Designing a minibinder against a phage tail fiber assembly protein

The target is a Caudovirales tail fiber assembly protein from Pseudomonas, possibly just one domain of it: MKYFARLEGGYVVERLDVDELPPFHESLRWVECEEDVQVGWYQSDASAPLVAPVISLSERGAAERQWRDIEISRVRWLCERHRDEVDLGLATTLSVEQFRELLIHVQALRDWPQSQVFPASEQRPVAPSWLAGAAQ

The starting design is an 80-residue minibinder: MRLERLRRKYRRFQRKYYRLEEKLERVVAETGSEESPEARRVDRRLERFSLRNYREIMRLYIEIQRLERREERRARRAAQ

The predicted pose of the binder on its target:
């Protein structure tokens, strides 16, 4: 008796306990696993161990939408400040190019739920590198 | 017998898969490449065959295992 898991996108979608798998094309990704592995378990890459999920795929999607909304809210303040500075004729905190990069990032955040890799947290839109210093 | 009928159905799928795999091996040998258009066409046939028949192959395999284990238990009791 051996233990097998079928993987889709790094997630266990099916389990089979058999002596030998039926012959299938390699696009059906079956791996040998420990007996305790269950549907919904996950590996970050092909060499990583399969681990139990903290939350379901549906709950993970909801959490990623919440993260995205929070992140947009954080950067909205910077957009508002820049626009106020321009309207008041003040020296702006962000350069024109930095403000453009910020707007591009906001659009990437809006599009995050439509991404092919959603809800994989490690594949989130990456903020401009200067953003952490400016957000203070 | 029900078990033997299921085994025949399963072996038919198995033979079809391996015949396509043998064809892929021949095409790769003839073209010198796994990436040739000819090899890719046969590989896609293998993929489609697996995806199309997945549920039936799995159903047959699982049922065959269940029946084989039942026959094993009966044979052990009869030998005691």
């Amino acid at each position: 008796m051996k233990y097998f898991a079928r993987l889709e996108g790094g997630y266990v979608v099916e389990r089979l306990d058999v002596d030998e798998l039926p012959p299938f094309h390699e696009s059906l990704r079956w791996v040998e696993c420990e007996e305790d592995v269950q549907v919904g378990w996950y590996q970050s890459d092909a060499s990583a161990p399969l681990v139990a999920p903290v939350i379901s795929l549906s709950e993970r999607g909801a959490a990623e939408r919440q993260w995205r909304d929070i992140e947009i809210s954080r950067v909205r303040w910077l957009c508002e400040r820049h626009r106020d500075e321009v309207d008041l004729g003040l020296a702006t905190t962000l350069s024109v190019e930095q403000f453009r990069e910020l707007l591009i990032h906001v659009q990437a955040l809006r599009d995050w739920p439509q991404s092919q890799v959603f809800p994989a947290s490690e594949q989130r839109p990456v903020a401009p590198s200067w953003l952490a210093g400016a957000a203070q | 017998m029900r078990l033997e009928r299921l085994r025949r159905k399963y072996r038919r799928f198995q033979r079809k898969y391996y015949r396509l795999e043998e064809k892929l091996e021949r095409v790769v040998a003839e073209t010198g490449s796994e990436e040739s258009p000819e090899a890719r066409r046969v590989d896609r046939r293998l993929e489609r065959f697996s995806l199309r028949n997945y549920r039936e192959i799995m159903r047959l395999y699982i049922e065959i295992q269940r029946l084989e284990r039942r026959e094993e238990r009966r044979a052990r009791r009869a030998a005691q």

Two binder helices meet a target loop carrying P22, P23, F24, H25, S27 and L28. The second helix also reaches R6, E14, L16, V18 and W30 on the target's strands. The structures and binding effects that follow, however believable, are computed rather than measured. Each mutant is made from, and compared with, the best design so far, which we call the parent sequence. All substitutions are in the binder.

1. What's the binding verdict on I to L at position 57 with Q to R at position 65? Unfavorable: much weaker predicted binding. In the parent sequence, I57 rests against target F24 and Q65 against target V18. The mutant has no reliable pose. Leucine's different branching may fit the ring poorly, or arginine may be too long for its spot.

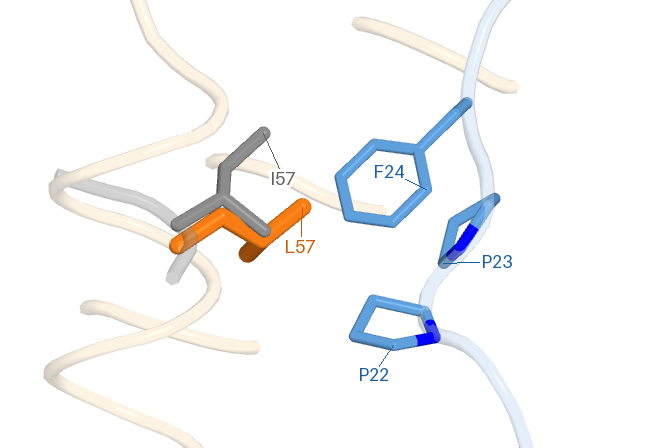
I to L at position 57 near target P22, P23 and F24, with the old side chain gray, the new one orange and target residues blue. In every panel, a dashed line is a polar contact in that particular model; the discussion ignores those that don't recur across predictions.

2. Is D to E at position 43 with L to Y at position 51 a gain-of-affinity pair? No, it sharply reduces predicted affinity. D43 hydrogen-bonds to target H25, and L51 lies against target L28. No dependable complex emerges, but plausibly the longer acid overshoots the histidine, or tyrosine crowds a contact between two leucines.

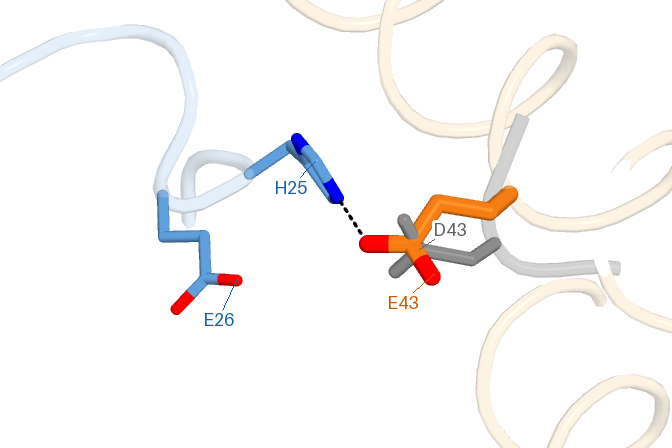
D to E at position 43, with target H25 and E26.

3. True or false: Y to E at position 17 with L to V at position 51 changes binding very little. False; predicted binding deteriorates greatly. Y17 covers target P23, F24 and H25 and hydrogen-bonds to the F24 backbone. Glutamate puts a charge where that broad ring sits, while valine may fall short of target L28. Either could explain why the mutant's placement is uncertain.

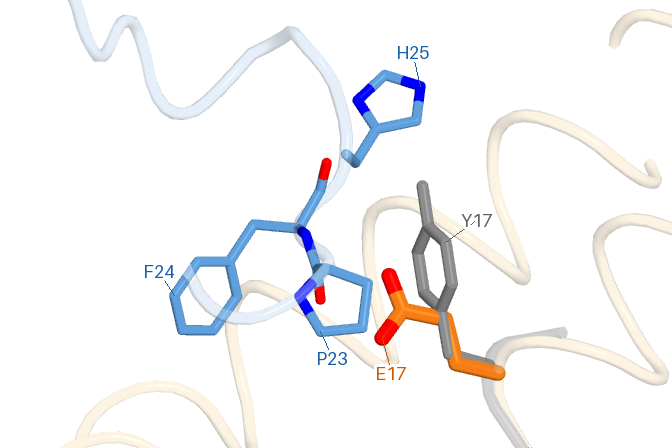
Y to E at position 17, laid onto the parent's pose by target P23, F24 and H25.

4. Does the binder bind better with Y to T at position 17 and Q to E at position 65? No, it is predicted to bind far worse, with no convincing pose. Threonine keeps a hydroxyl but probably cannot span the target loop as tyrosine does. Glutamate, meanwhile, brings negative charge beside target V18, whose neighbors D17 and D19 are already acidic.

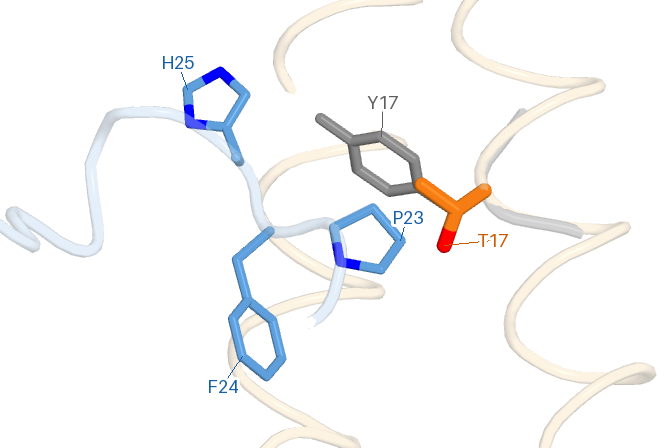
Y to T at position 17, overlaid on the parent's pose with target P23, F24 and H25.

5. What's the verdict on D to Q at position 43, E to Q at position 47 and I to K at position 62? Unfavorable: a large predicted loss. The two acids touch target H25, with E47 also reaching S27, and I62 meets target L16. Neutralizing the acids or putting a charge against leucine could each be costly, and without a trustworthy pose we cannot say which matters.

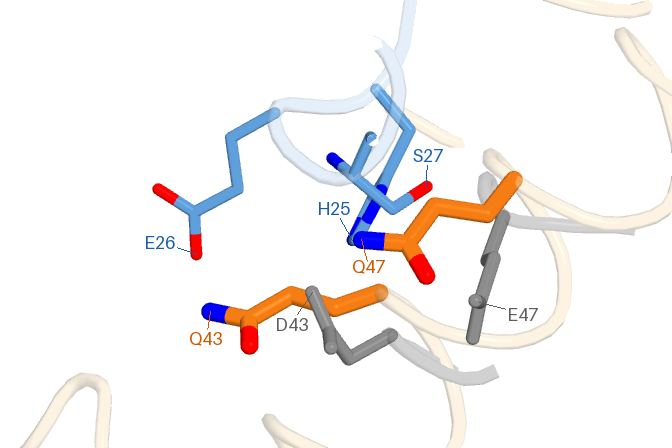
D to Q at position 43 and E to Q at position 47, laid onto the parent's pose near target H25, E26 and S27.

6. Do Y to W at position 17, D to E at position 43 and L to M at position 46 bring a gain of affinity? No, computed affinity drops steeply. All three original residues border target H25, though L46 only grazes it. The mutant finds no settled position, perhaps because bulkier or longer side chains crowd this part of the loop.

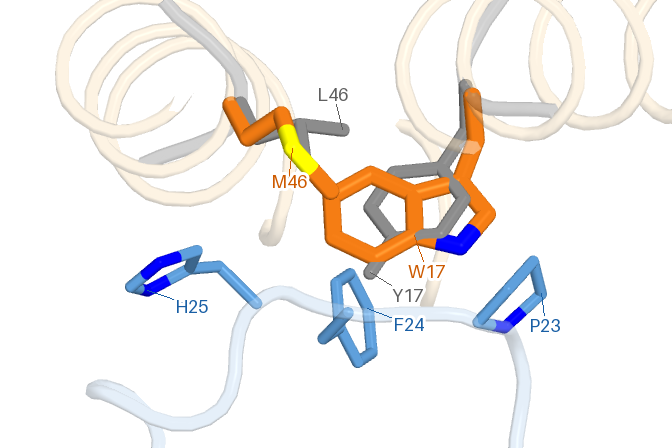
Y to W at position 17 and L to M at position 46, overlaid on the parent's pose by target P23, F24 and H25.

7. True or false: Y to F at position 18 with E to G at position 47 makes little difference. False; modelled binding deteriorates severely, and the pose becomes unreliable. Phenylalanine retains the ring that Y18 sets against target P23. Glycine is the likelier culprit, since it removes the side chain touching target H25 and S27 and tends to loosen a helix.

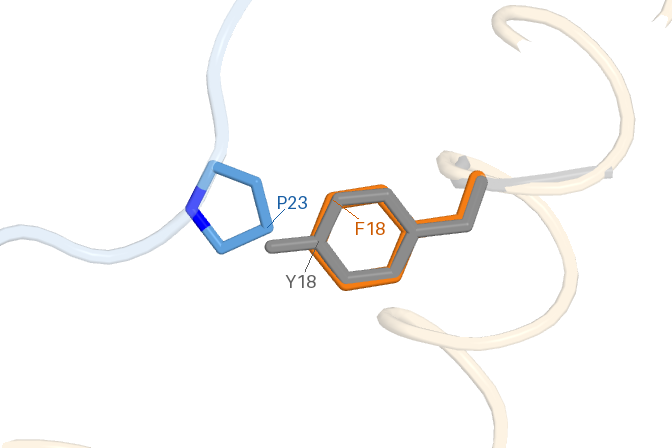
Y to F at position 18, laid onto the parent's pose beside target P23.

8. Is binding better with Q to F at position 14, E to Y at position 47 and M to I at position 58? No, the prediction is far worse. Q14 touches target P23, E47 touches H25 and S27, and M58 sits against F24 and W30. Two new rings may be more than the loop accommodates, though no firm pose is available to show it. The starting design remains the parent sequence.

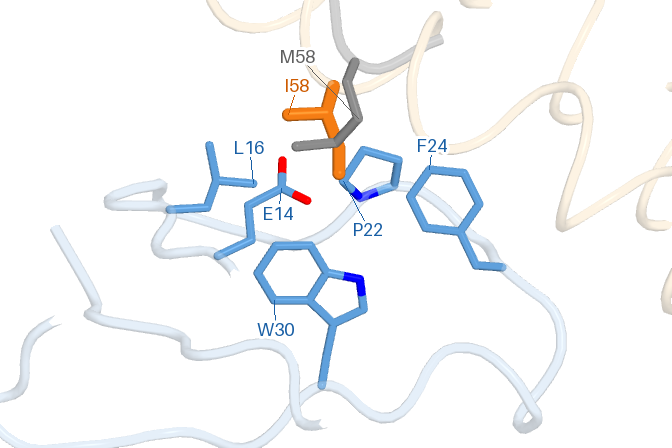
M to I at position 58, overlaid on the parent's pose among target E14, L16, P22, F24 and W30.

9. What's the verdict on M to I at position 58 with R to L at position 69? Favorable: stronger predicted binding. I58 keeps target F24 and W30 and adds L16, so a branched side chain seems to suit this nonpolar patch. R69 only brushes target M1 and D17, and L69 makes no lasting contact. Elsewhere, binder L46 gains target H25, while binder Y17 and Y54 stop packing against target H25 and E14, respectively. Both substitutions carry forward, and mutant 8's trouble now looks more likely to lie in its new rings.

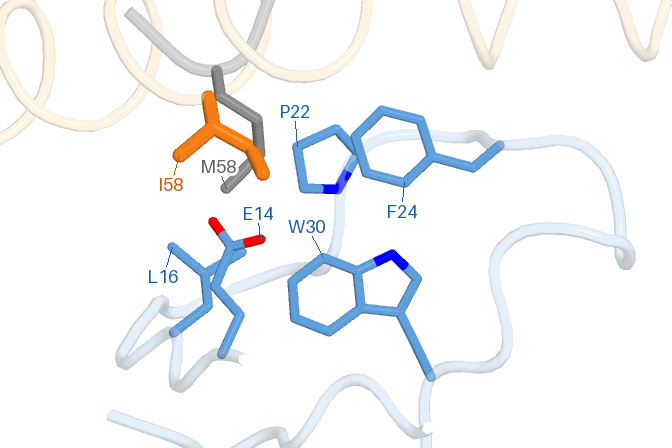
M to I at position 58, with target E14, L16, P22, F24 and W30.

10. Is E to K at position 47 with Y to H at position 54 a gain-of-affinity pair? No, it greatly reduces predicted affinity, leaving no credible pose. Lysine reverses the charge beside target H25 and S27. Histidine shrinks a residue that hydrogen-bonds to target R6 and lies against R6, F24 and L28. Either change could unsettle the interface.

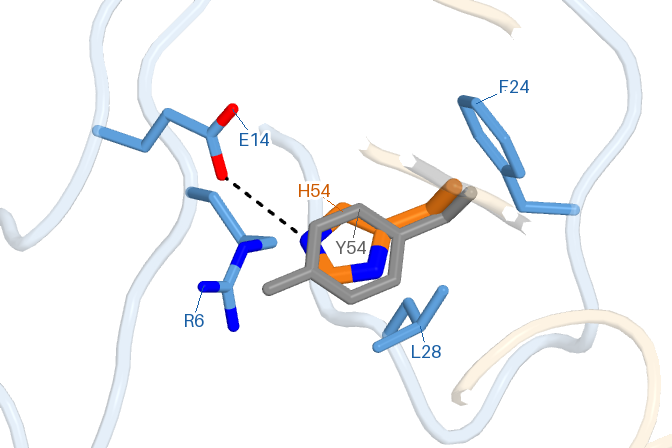
Y to H at position 54, with target R6, E14, F24 and L28.

11. True or false: Y to H at position 54 with R to E at position 70 leaves binding much the same. False; predicted binding deteriorates. H54 keeps target F24 and L28 but loses R6, hydrogen-bonding to E14 instead. Binder Y17 picks up target H25, and binder S50 picks up L28. Position 70 has no steady contact either way, so the smaller ring is the likelier cause. Since this loss is milder than mutant 10's, K47 probably contributes there.

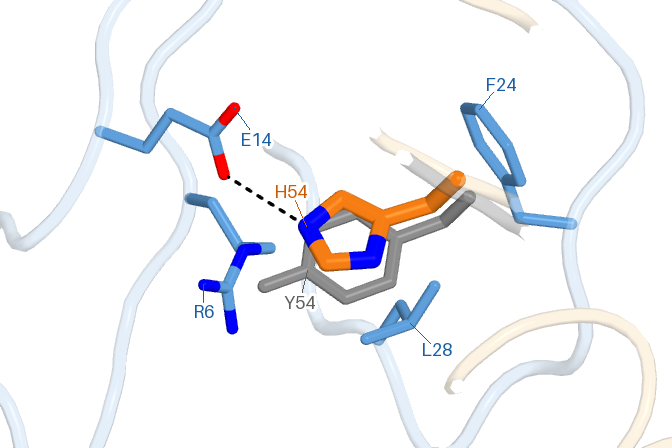
Y to H at position 54, shown against target R6, E14, F24 and L28.

12. Does the binder bind better with Y to F at position 17, S to T at position 50 and L to R at position 69? Yes, it is predicted to. F17 gives up the hydrogen bond to target F24 but still covers P23 and F24. T50 keeps serine's bond to the target H25 backbone and adds contact with F24 and L28, presumably through its extra methyl. The restored R69 forms a salt bridge with target D19. Binder Q65 also gains a bond to the target D17 backbone, while binder Y54 stops packing against target R6. No one substitution can claim the credit, and all three enter the parent sequence.

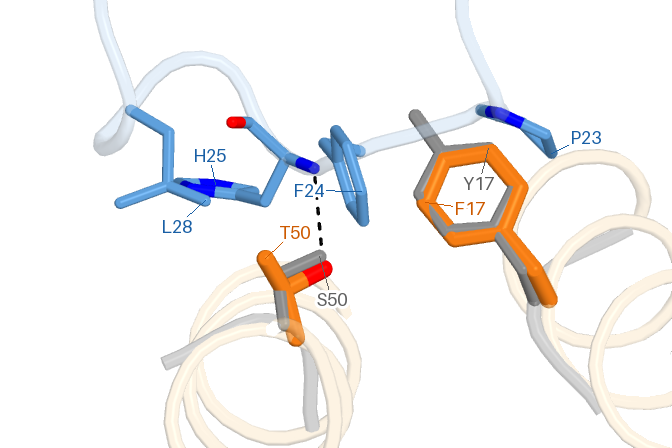
S to T at position 50 and Y to F at position 17, with target P23, F24, H25 and L28.

13. What's the verdict on Y to M at position 10 with L to K at position 46? Unfavorable: much weaker expected binding, and no dependable pose. Y10 lies on target P22, and L46 on target H25. Aromatic rings pair well with proline, so methionine may be a poor stand-in, while lysine brings charge to a previously nonpolar contact.

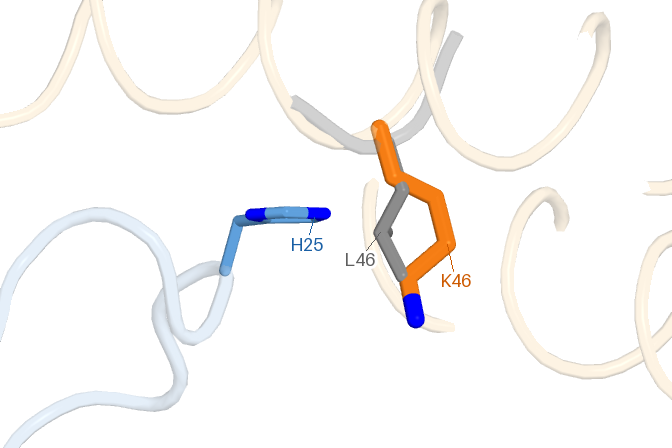
L to K at position 46, beside target H25.

14. Do Y to F at position 61 and Q to V at position 65 improve affinity? No, predicted affinity falls a long way. Y61 touches target V18 and P22 and hydrogen-bonds to the E20 backbone. Q65 touches V18 and bonds to the target backbone at D17 and D19. Neither new side chain can make such bonds, which may be why no clear pose appears.

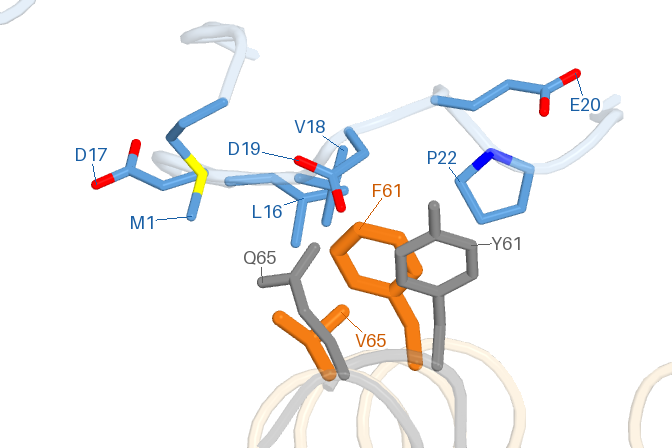
Y to F at position 61 and Q to V at position 65, laid onto the parent's pose near target D17, V18, D19, E20 and P22.

15. True or false: Y to M at position 18, T to I at position 50 and L to Y at position 51 hardly affect binding. False; computed binding deteriorates drastically. Methionine removes a ring from target P23, isoleucine cannot make T50's bond to the target H25 backbone, and tyrosine again adds bulk at target L28. With the pose in doubt, all three remain suspects.

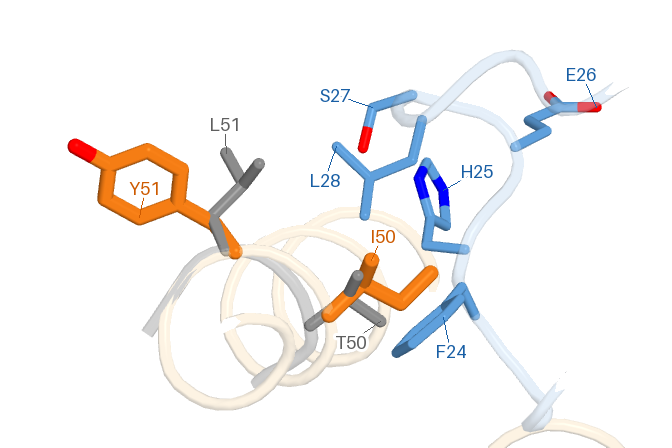
T to I at position 50 and L to Y at position 51, overlaid on the parent's pose by target F24, H25, S27 and L28.

16. Does the binder bind better with F to Y at position 13 and Y to V at position 61? Yes, the model says it does. Position 13 makes no lasting target contact before or after. V61 keeps target V18 but gives up P22 and the bond to E20, while binder F17 gains target H25. The contacts do not readily explain the gain. Still, the E20 bond appears dispensable, shifting suspicion in mutant 14 toward V65. Both substitutions carry forward.

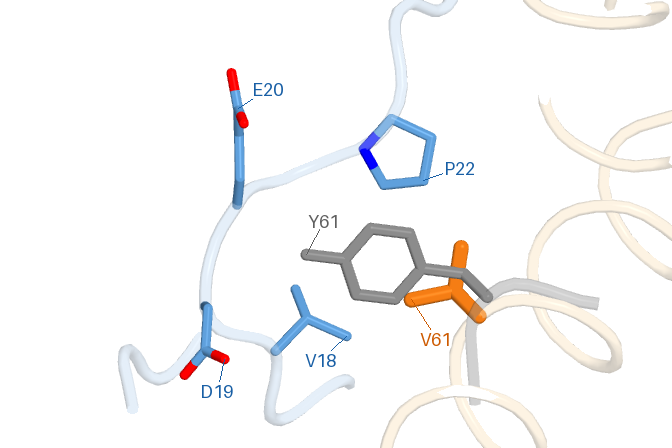
Y to V at position 61, with target V18, D19, E20 and P22.

17. What's the verdict on L to V at position 51, I to L at position 58 and R to I at position 69? Unfavorable: weaker predicted binding. V51 no longer reaches target L28, L58 keeps target L16 and F24 but loses W30, and I69 forfeits the salt bridge to target D19. Binder Y54 gains packing and a hydrogen bond with target E14, and binder Q65 touches target M1, but these apparently do not compensate. The parent sequence stays.

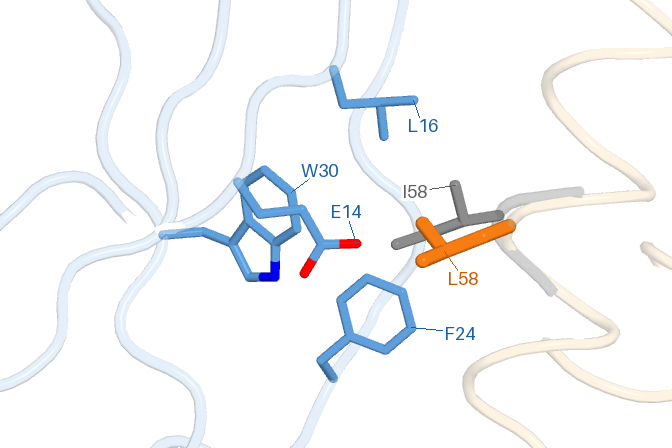
I to L at position 58, with target E14, L16, F24 and W30.

The best design overall is mutant 16: MRLERLRRKYRRYQRKFYRLEEKLERVVAETGSEESPEARRVDRRLERFTLRNYREIIRLVIEIQRLERREERRARRAAQ

It differs from the start by Y13, F17, T50, I58 and V61, is predicted to bind far better, and has a confidently modelled interface.

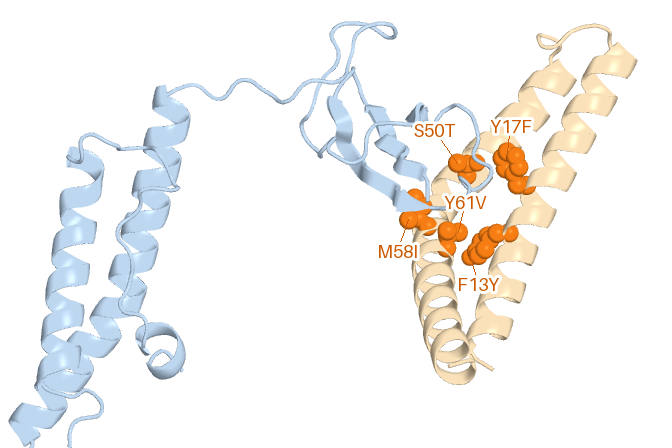
The final complex, with the target pale blue, the binder pale orange and side chains that differ from the start as orange spheres.

What, then, does this target want? The predictions favor a nonpolar cover around target F24, made by binder F17, T50, Y54, I57 and I58. Isoleucine at 58 also reaches target L16 and W30, while binder L51, V61 and I62 supply aliphatic contacts with target L28, V18 and L16, respectively. They also favor keeping binder Y10 on target P22, and binder Q14 and Y18 on P23.

Polar groups complete the predicted fit. Around target H25, the favored arrangement is the binder's acids D43 and E47, nonpolar L46, and a small hydroxyl side chain at 50 bonded to the backbone. At the acidic end of the site, binder Q65 bonds to the target backbone and binder R69 pairs with target D19.

The predictions discourage losing the ring at 17 or enlarging it to tryptophan, replacing the acids at 43 and 47, resizing L51, shrinking Y54, exchanging Q65, and putting lysine at 46 or 62. Because every mutant combines substitutions, these preferences remain inferences about each position.